Nanobody design against the UPF0235 protein A11Q_525

The target is A11Q_525, a UPF0235 family protein from Pseudobdellovibrionaceae, or possibly one domain of it. Its site combines helical and loop residues, with a mix of hydrophobic, polar and charged side chains. The binder is a 122-residue nanobody. All structures and outcomes here are computed predictions, and none comes from an experiment.

Target sequence: MKLKVLIQPNAKKSEAIGLHDGAVKIKIKAPPVDGAANEALIAFISKTLSIPKKNVTILHGHTGRNKLLEIDYDANVDDVIRLLCQDR

Starting nanobody: QVQLVESGGGLVQPGGSLRLSCAASGFTISTGVMGWYRQAPGKQRELVARFTPAGEITYADSVKGRFTISGDNAKNTVYLQMNSLKPEDTAVYYCNAAVPVPGRPSRRRLYWGQGTQVTVSS

Co-folded model of the target and the binder:
């Protein structure tokens, strides 16, 4: 499945905080350096969905805050958003 | 075929307790990411509690210290023990599972139960 995300680096904790213009807004505990933020994003998705990191691929937006992910996960996007967005 | 069947909902007074059950069939709960979600009228469905095959447990802040998620592998059943219930806990509670796909073991498929109503009122 494909998932649009909007990342916010320099967070104290990685967490998905809601939907914004069709993208999931995700705070990332990593500096705003391309490789670090991307690795932290992949790790967050992998851990939250309990799938291997290799099953999470950034298809587009490697250097931007808006990213398109390919996730090897058999669900509709709304259900994945519910799994990622934990009420605090 | 994977099925999740919730039970144990009902009407209870504030301060009361309920235990929800989710009987799973078609997979072994030890392999699934198992959880409880709830949806109050006019609200979005929200996470209540979840556990992973690795043993990580997550609770919504609003239920920490009051609710406990657990599993019984022998009965293939997931429980939600709900104590010190409040009117704000009134919702339909859904069992959820992310289950490994046969033949593609690193891929998961989501399943939902039909839900069980919990009403906390005087």
């Amino acid at each position: 499945m494909k998932l649009k995300v909007l990342i916010q680096p320099n967070a104290k904790k990685s967490e998905a905080i809601g939907l914004h213009d069709g993208a999931v807004k995700i705070k990332i505990k990593a500096p705003p350096v391309d490789g670090a933020a991307n690795e932290a994003l992949i790790a967050f998705i992998s851990k939250t969905l309990s799938i291997p990191k290799k099953n999470v691929t950034i298809l587009h937006g490697h250097t931007g805050r808006n990213k398109l992910l390919e996730i090897d996960y058999d669900a509709n996007v709304d259900d994945v958003i519910r799994l990622l967005c934990q009420d605090r | 075929q994977v099925q999740l069947v919730e039970s144990g909902g009902g009407l209870v007074q504030p301060g009361g307790s309920l235990r929800l059950s989710c009987a799973a069939s078609g997979f072994t709960i030890s392999t699934g990411v198992m959880g409880w979600y709830r949806q109050a009228p006019g609200k979005q469905r929200e996470l209540v509690a979840r556990f992973t095959p690795a043993g990580e447990i997550t609770y919504a802040d609003s239920v920490k210290g009051r609710f406990t998620i657990s599993g019984d592998n022998a009965k293939n059943t997931v429980y939600l023990q709900m104590n010190s219930l409040k009117p704000e806990d009134t919702a339909v509670y859904y069992c959820n599972a992310a289950v490994p796909v046969p033949g593609r073991p690193s891929r998961r498929r989501l399943y939902w139960g039909q839900g069980t109503q919990v009403t906390v009122s005087s």

Numbering runs sequentially along each chain rather than by an antibody scheme. Each round mutates the nanobody and compares it with the reference, the best design up to that point.

Round 1. With N96D and S106G, both in CDR3, the nanobody is predicted to bind better. The starting design has no reliable placement on the target, whereas here the backbone of Gly106 hydrogen-bonds to target Asn55. Asp96 makes no lasting contact. Glycine may let the loop bend toward the target, but the two effects cannot be separated. This variant becomes the reference.

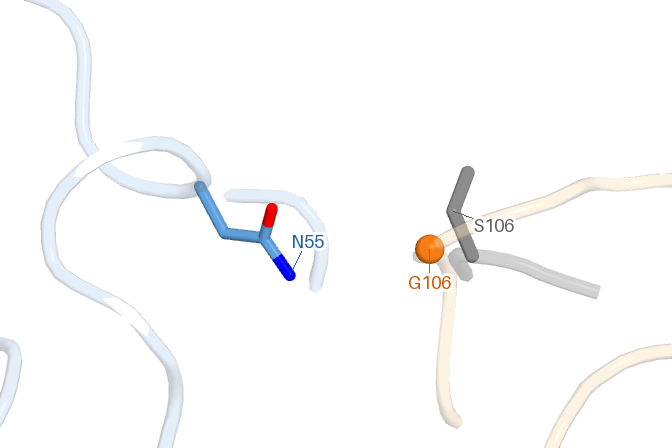
S106G near target Asn55, with the old side chain gray, the new one orange and target residues blue. Each close-up shows one of several predicted models, with close polar atoms joined by dashes; a bond that most other predictions lack is treated as absent in the text.

Round 2. V33I in CDR1 and T52A in CDR2 are expected to reduce affinity sharply. In the reference, Val33 rests against target Ser50 and Thr52 grazes it, but the variant cannot be placed with confidence. Isoleucine's extra carbon may crowd this spot, or the lost threonine hydroxyl may matter. Neither mutation is kept.

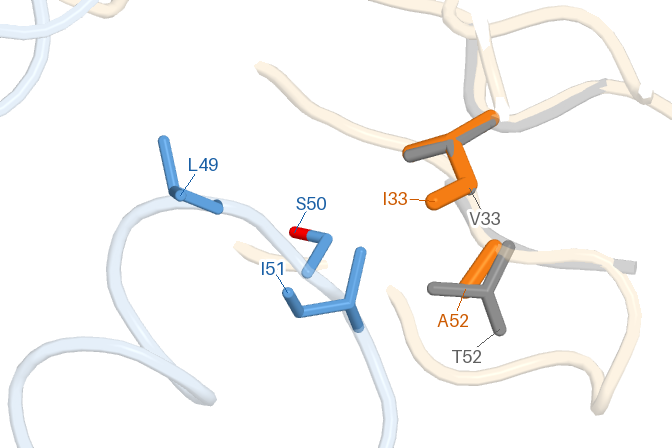
V33I and T52A beside target Leu49, Ser50 and Ile51.

Round 3. Combining G106T and L110F in CDR3 is predicted to be strongly deleterious, and no dependable pose remains. Besides the Gly106 bond to target Asn55, the reference has Leu110 lying against target Tyr73 and Ala75 and pairing backbones with Asp74. Threonine restricts the loop, and a phenyl ring may be too broad for the leucine's place.

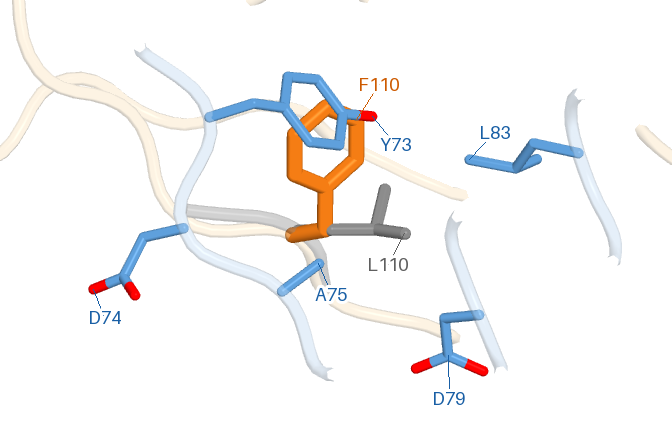
L110F with target Tyr73, Asp74, Ala75, Asp79 and Leu83.

Round 4. On introducing R50N in CDR2 and R109N in CDR3, predicted affinity decreases greatly. Arg50 in the reference hydrogen-bonds to the backbone of target Thr48, and Arg109 lies along target Asp74 in a salt bridge. Asparagine is short and neutral, so it probably replaces neither, and the binding mode becomes uncertain. The reference stands.

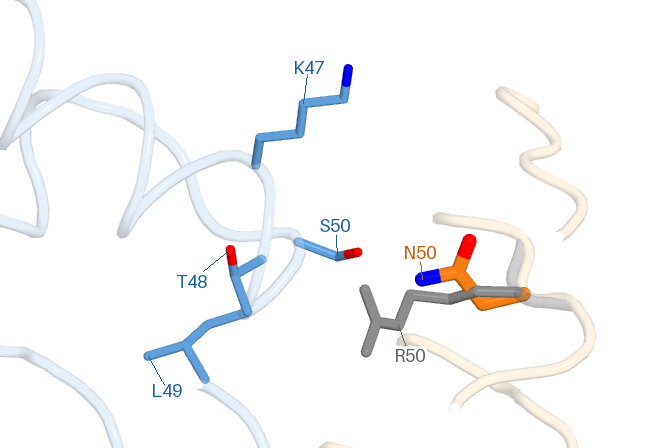
R50N next to target Lys47, Thr48, Leu49 and Ser50.

Round 5. A variant carrying V33L and R50Y is predicted to bind far worse, with no well-defined pose. Leucine changes the shape of the side chain that meets target Ser50. Tyrosine can donate a hydrogen bond, but its rigid ring may not reach the target's Thr48 backbone as flexible Arg50 does. Both are dropped.

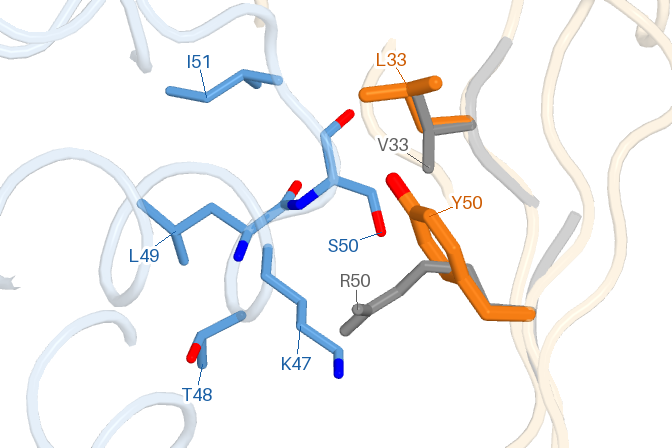
R50Y and V33L along the target stretch from Lys47 to Ile51.

Round 6. Pairing V33L with G106R is expected to reduce affinity severely. The reference's contacts from Val33 to target Ser50 and from Gly106 to target Asn55 give way to an unresolved complex. Arginine adds bulk and charge where the loop approaches through its backbone, but V33L, shared with round 5, could account for the result alone.

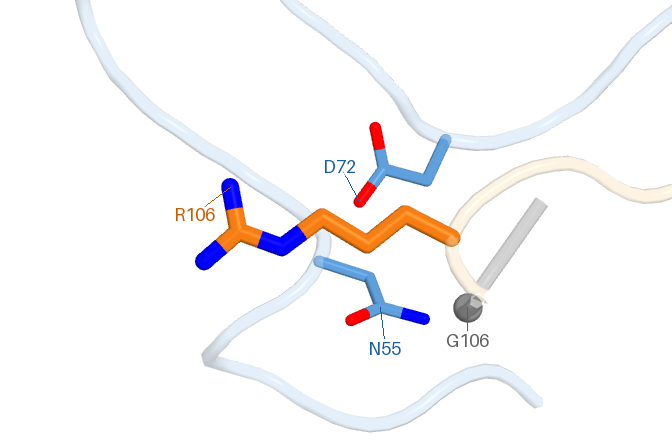
G106R near target Asn55 and Asp72.

Round 7. V33I together with L110A is predicted to be highly deleterious, leaving the nanobody's position in doubt. Alanine could still pair backbones with target Asp74, but lacks most of the hydrophobic surface that Leu110 offers target Tyr73 and Ala75. V33I again adds bulk by target Ser50, so the cause is ambiguous. The reference is unchanged.

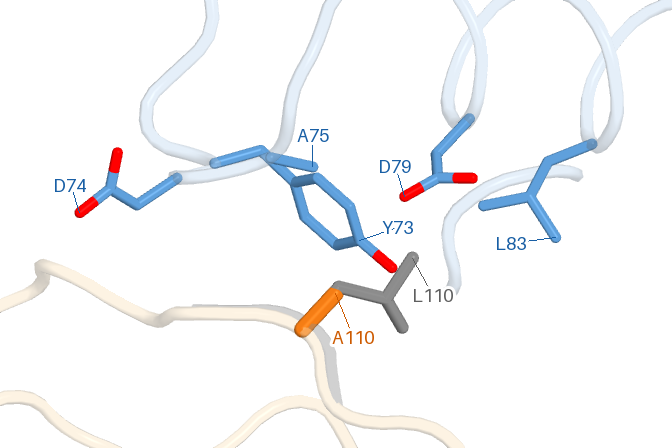
L110A facing target Tyr73, Asp74, Ala75, Asp79 and Leu83.

Round 8. With P53N and G55K in CDR2, predicted affinity increases. Neither old residue holds a steady contact; afterwards, Asn53 only brushes target Ser50 and Lys55 still has no regular partner. The clearer changes are in CDR3, where Pro105 takes over from Gly106 the backbone hydrogen bond to target Asn55. Nanobody Arg108 also gains a hydrogen bond to the backbone of target Ser50 and a contact with Ile51. The benefit therefore appears indirect, perhaps through a slight reseating of the nanobody. Both mutations enter the reference.

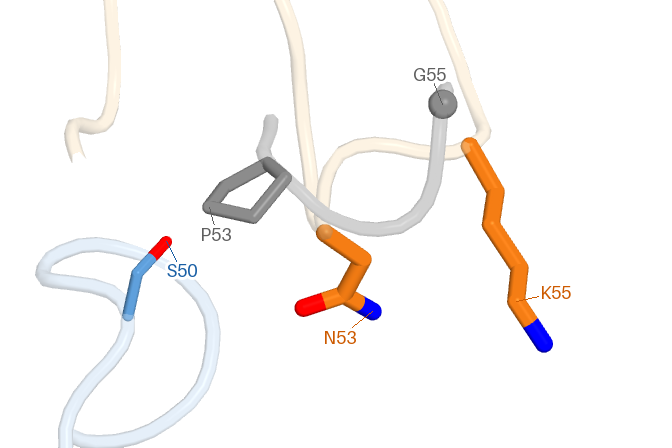
P53N and G55K with target Ser50.

Round 9. The CDR3 mutations A98P and L110P are predicted to make the nanobody bind much worse, and no credible pose emerges. In the reference, Ala98 touches target Tyr73, while Leu110 covers Tyr73, Ala75 and Asp79 and pairs backbones with Asp74. Proline lacks an amide hydrogen and constrains the chain, so either substitution could disturb that pairing.

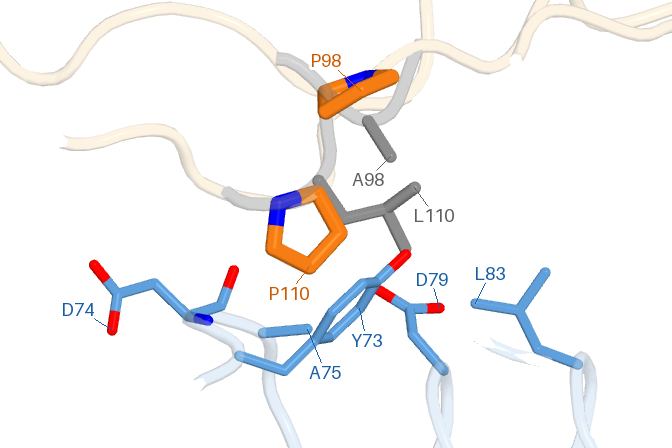
L110P and A98P near target Tyr73, Asp74, Ala75, Asp79 and Leu83.

Round 10. G106I with R109N brings a steep decrease in predicted affinity. Gly106 in the reference skims target Ile51, Pro52, Asn55 and Asp72, which may leave little room for a branched side chain. Asparagine also gives up the charge behind Arg109's salt bridge to target Asp74. The variant has no settled orientation and is discarded.

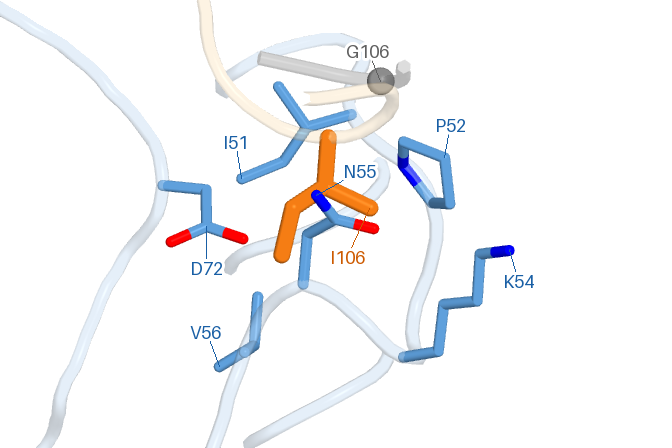
G106I among target Ile51, Pro52, Lys54, Asn55, Val56 and Asp72.

Round 11. Making R107S and L110I in CDR3 is expected to reduce affinity substantially, and the pose becomes unreliable. Arg107 in the reference lies against target Asp72 and Asp74, forming salt bridges that serine cannot make. Isoleucine matches Leu110 in size but branches closer to the backbone, which may spoil its fit against target Tyr73, Ala75 and Asp79. Either change could be responsible.

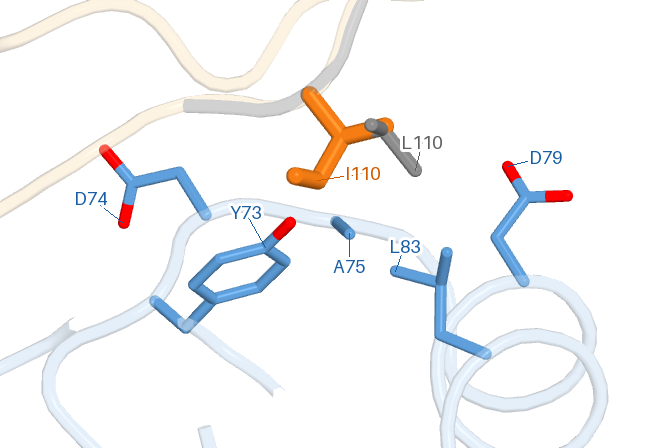
L110I beside target Tyr73, Asp74, Ala75, Asp79 and Leu83.

Round 12. The combination of G106F and R108P is predicted to be very deleterious. In the reference, Arg108 hydrogen-bonds to the target's Ser50 backbone, leans on Ile51 and Tyr73, and pairs backbones with Asp74. Proline removes both the long side chain and the amide hydrogen, while phenylalanine puts a ring at the close approach of Gly106. No convincing complex is found, and the reference stays.

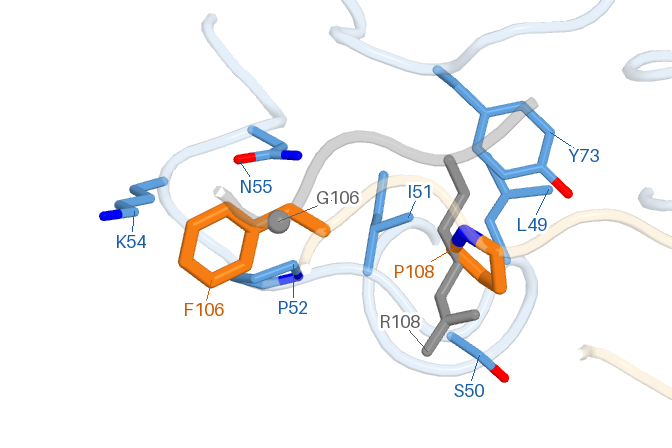
R108P and G106F with target Leu49, Ser50, Ile51, Pro52, Lys54, Asn55 and Tyr73.

Round 13. With R50E and R107Y, the nanobody is predicted to bind far worse and has no clear placement. Glutamate reverses the charge of Arg50 and cannot ordinarily donate its hydrogen bond to the target's Thr48 backbone. Tyrosine replaces Arg107's salt bridges to target Asp72 and Asp74 with a bulky neutral ring. Their separate costs are unknown.

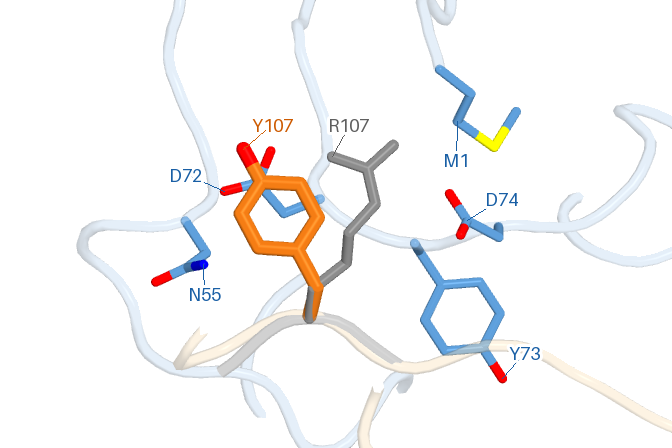
R107Y near target Met1, Asn55, Asp72, Tyr73 and Asp74.

Round 14. When R109N and L110I are combined, predicted affinity decreases markedly. These neighbours both grip target Asp74 in the reference, Arg109 through charge and Leu110 through its backbone, and the variant lacks a trustworthy pose. Each mutation has already appeared in a much poorer variant, which casts suspicion on both without isolating either.

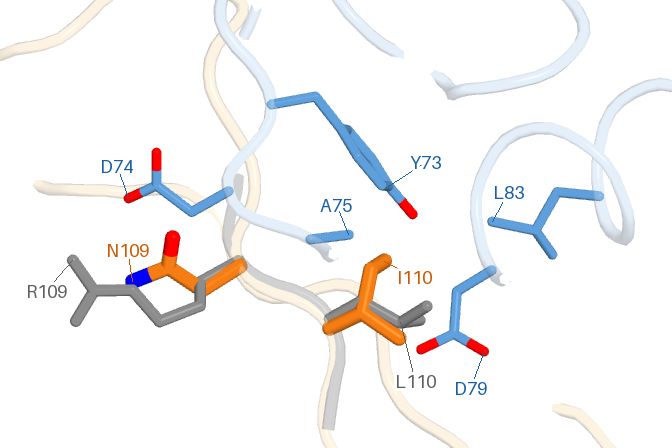
L110I and R109N with target Tyr73, Asp74, Ala75, Asp79 and Leu83.

Round 15. G106W and R107N are expected to reduce affinity greatly, leaving the complex ill-defined. Tryptophan places the largest side chain where Gly106 passes close to target Pro52 and Asn55, so crowding is plausible. Asparagine also forfeits Arg107's salt bridges to target Asp72 and Asp74. Neither is carried forward.

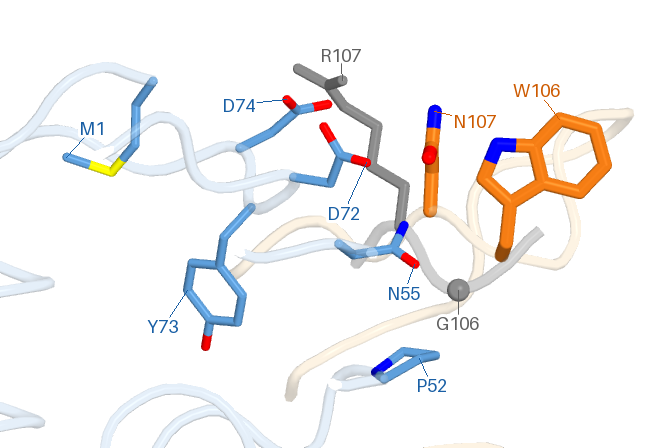
R107N and G106W near target Met1, Pro52, Asn55, Asp72, Tyr73 and Asp74.

Round 16. A98G with R107S is predicted to be beneficial. Gly98 only grazes target Tyr73, against which Ala98 rested. Ser107 stays in contact with target Asp72 but loses both salt bridges, and nanobody Tyr37 no longer meets target Leu83. These losses do not explain the gain, although smaller residues may let CDR3 settle more easily. The Arg107 salt bridges are evidently dispensable here, which points toward L110I as the problem in round 11, unless A98G compensates for their loss. This variant becomes the reference.

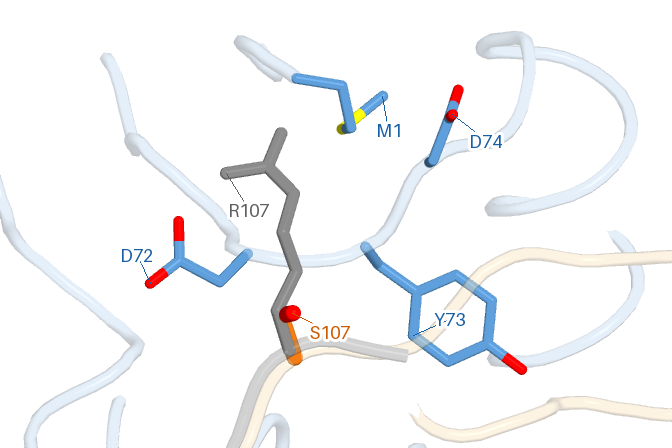
R107S with target Met1, Asp72, Tyr73 and Asp74.

The best design overall carries P53N, G55K, N96D, A98G, S106G and R107S. It is predicted to bind far better than the starting nanobody, and its modelled interface is confident.

Final nanobody: QVQLVESGGGLVQPGGSLRLSCAASGFTISTGVMGWYRQAPGKQRELVARFTNAKEITYADSVKGRFTISGDNAKNTVYLQMNSLKPEDTAVYYCDAGVPVPGRPGSRRLYWGQGTQVTVSS

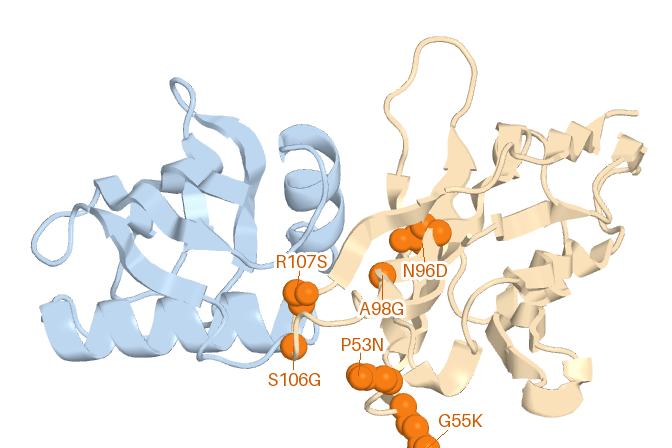
The whole final complex, with the target pale blue, the nanobody pale orange and side chains that differ from the start as orange spheres.

The predictions favor a CDR3 that runs along the target's loop from Asp72 to Ala75. Nanobody Arg108 pairs backbones with target Asp72 and Asp74, while its long side chain meets Ile51 and Tyr73 and bonds to the Ser50 backbone. Arg109 supplies a positive charge for target Asp74. Leu110 extends the backbone pairing and lays its hydrophobic side chain against target Ala75, Asp79 and Leu83. Earlier in the loop, the Pro105 backbone bonds to target Asn55, and small residues suit positions 98, 106 and 107.

Outside CDR3, the models favor a long hydrogen-bond donor at position 50, where arginine reaches the target's Thr48 backbone and Gln86. The framework contributes too: Trp112 lies against target Asp79 and hydrogen-bonds to it, Arg45 contacts target Arg82, and Leu47 contacts target Gln86.

The predictions argue against larger residues at nanobody positions 33 and 106, proline within the paired stretch of CDR3, and replacement of Arg50, Arg109 or Leu110, even by isoleucine in the last case. Because every mutation was tried with a partner, these cautions rest on recurring patterns rather than isolated effects.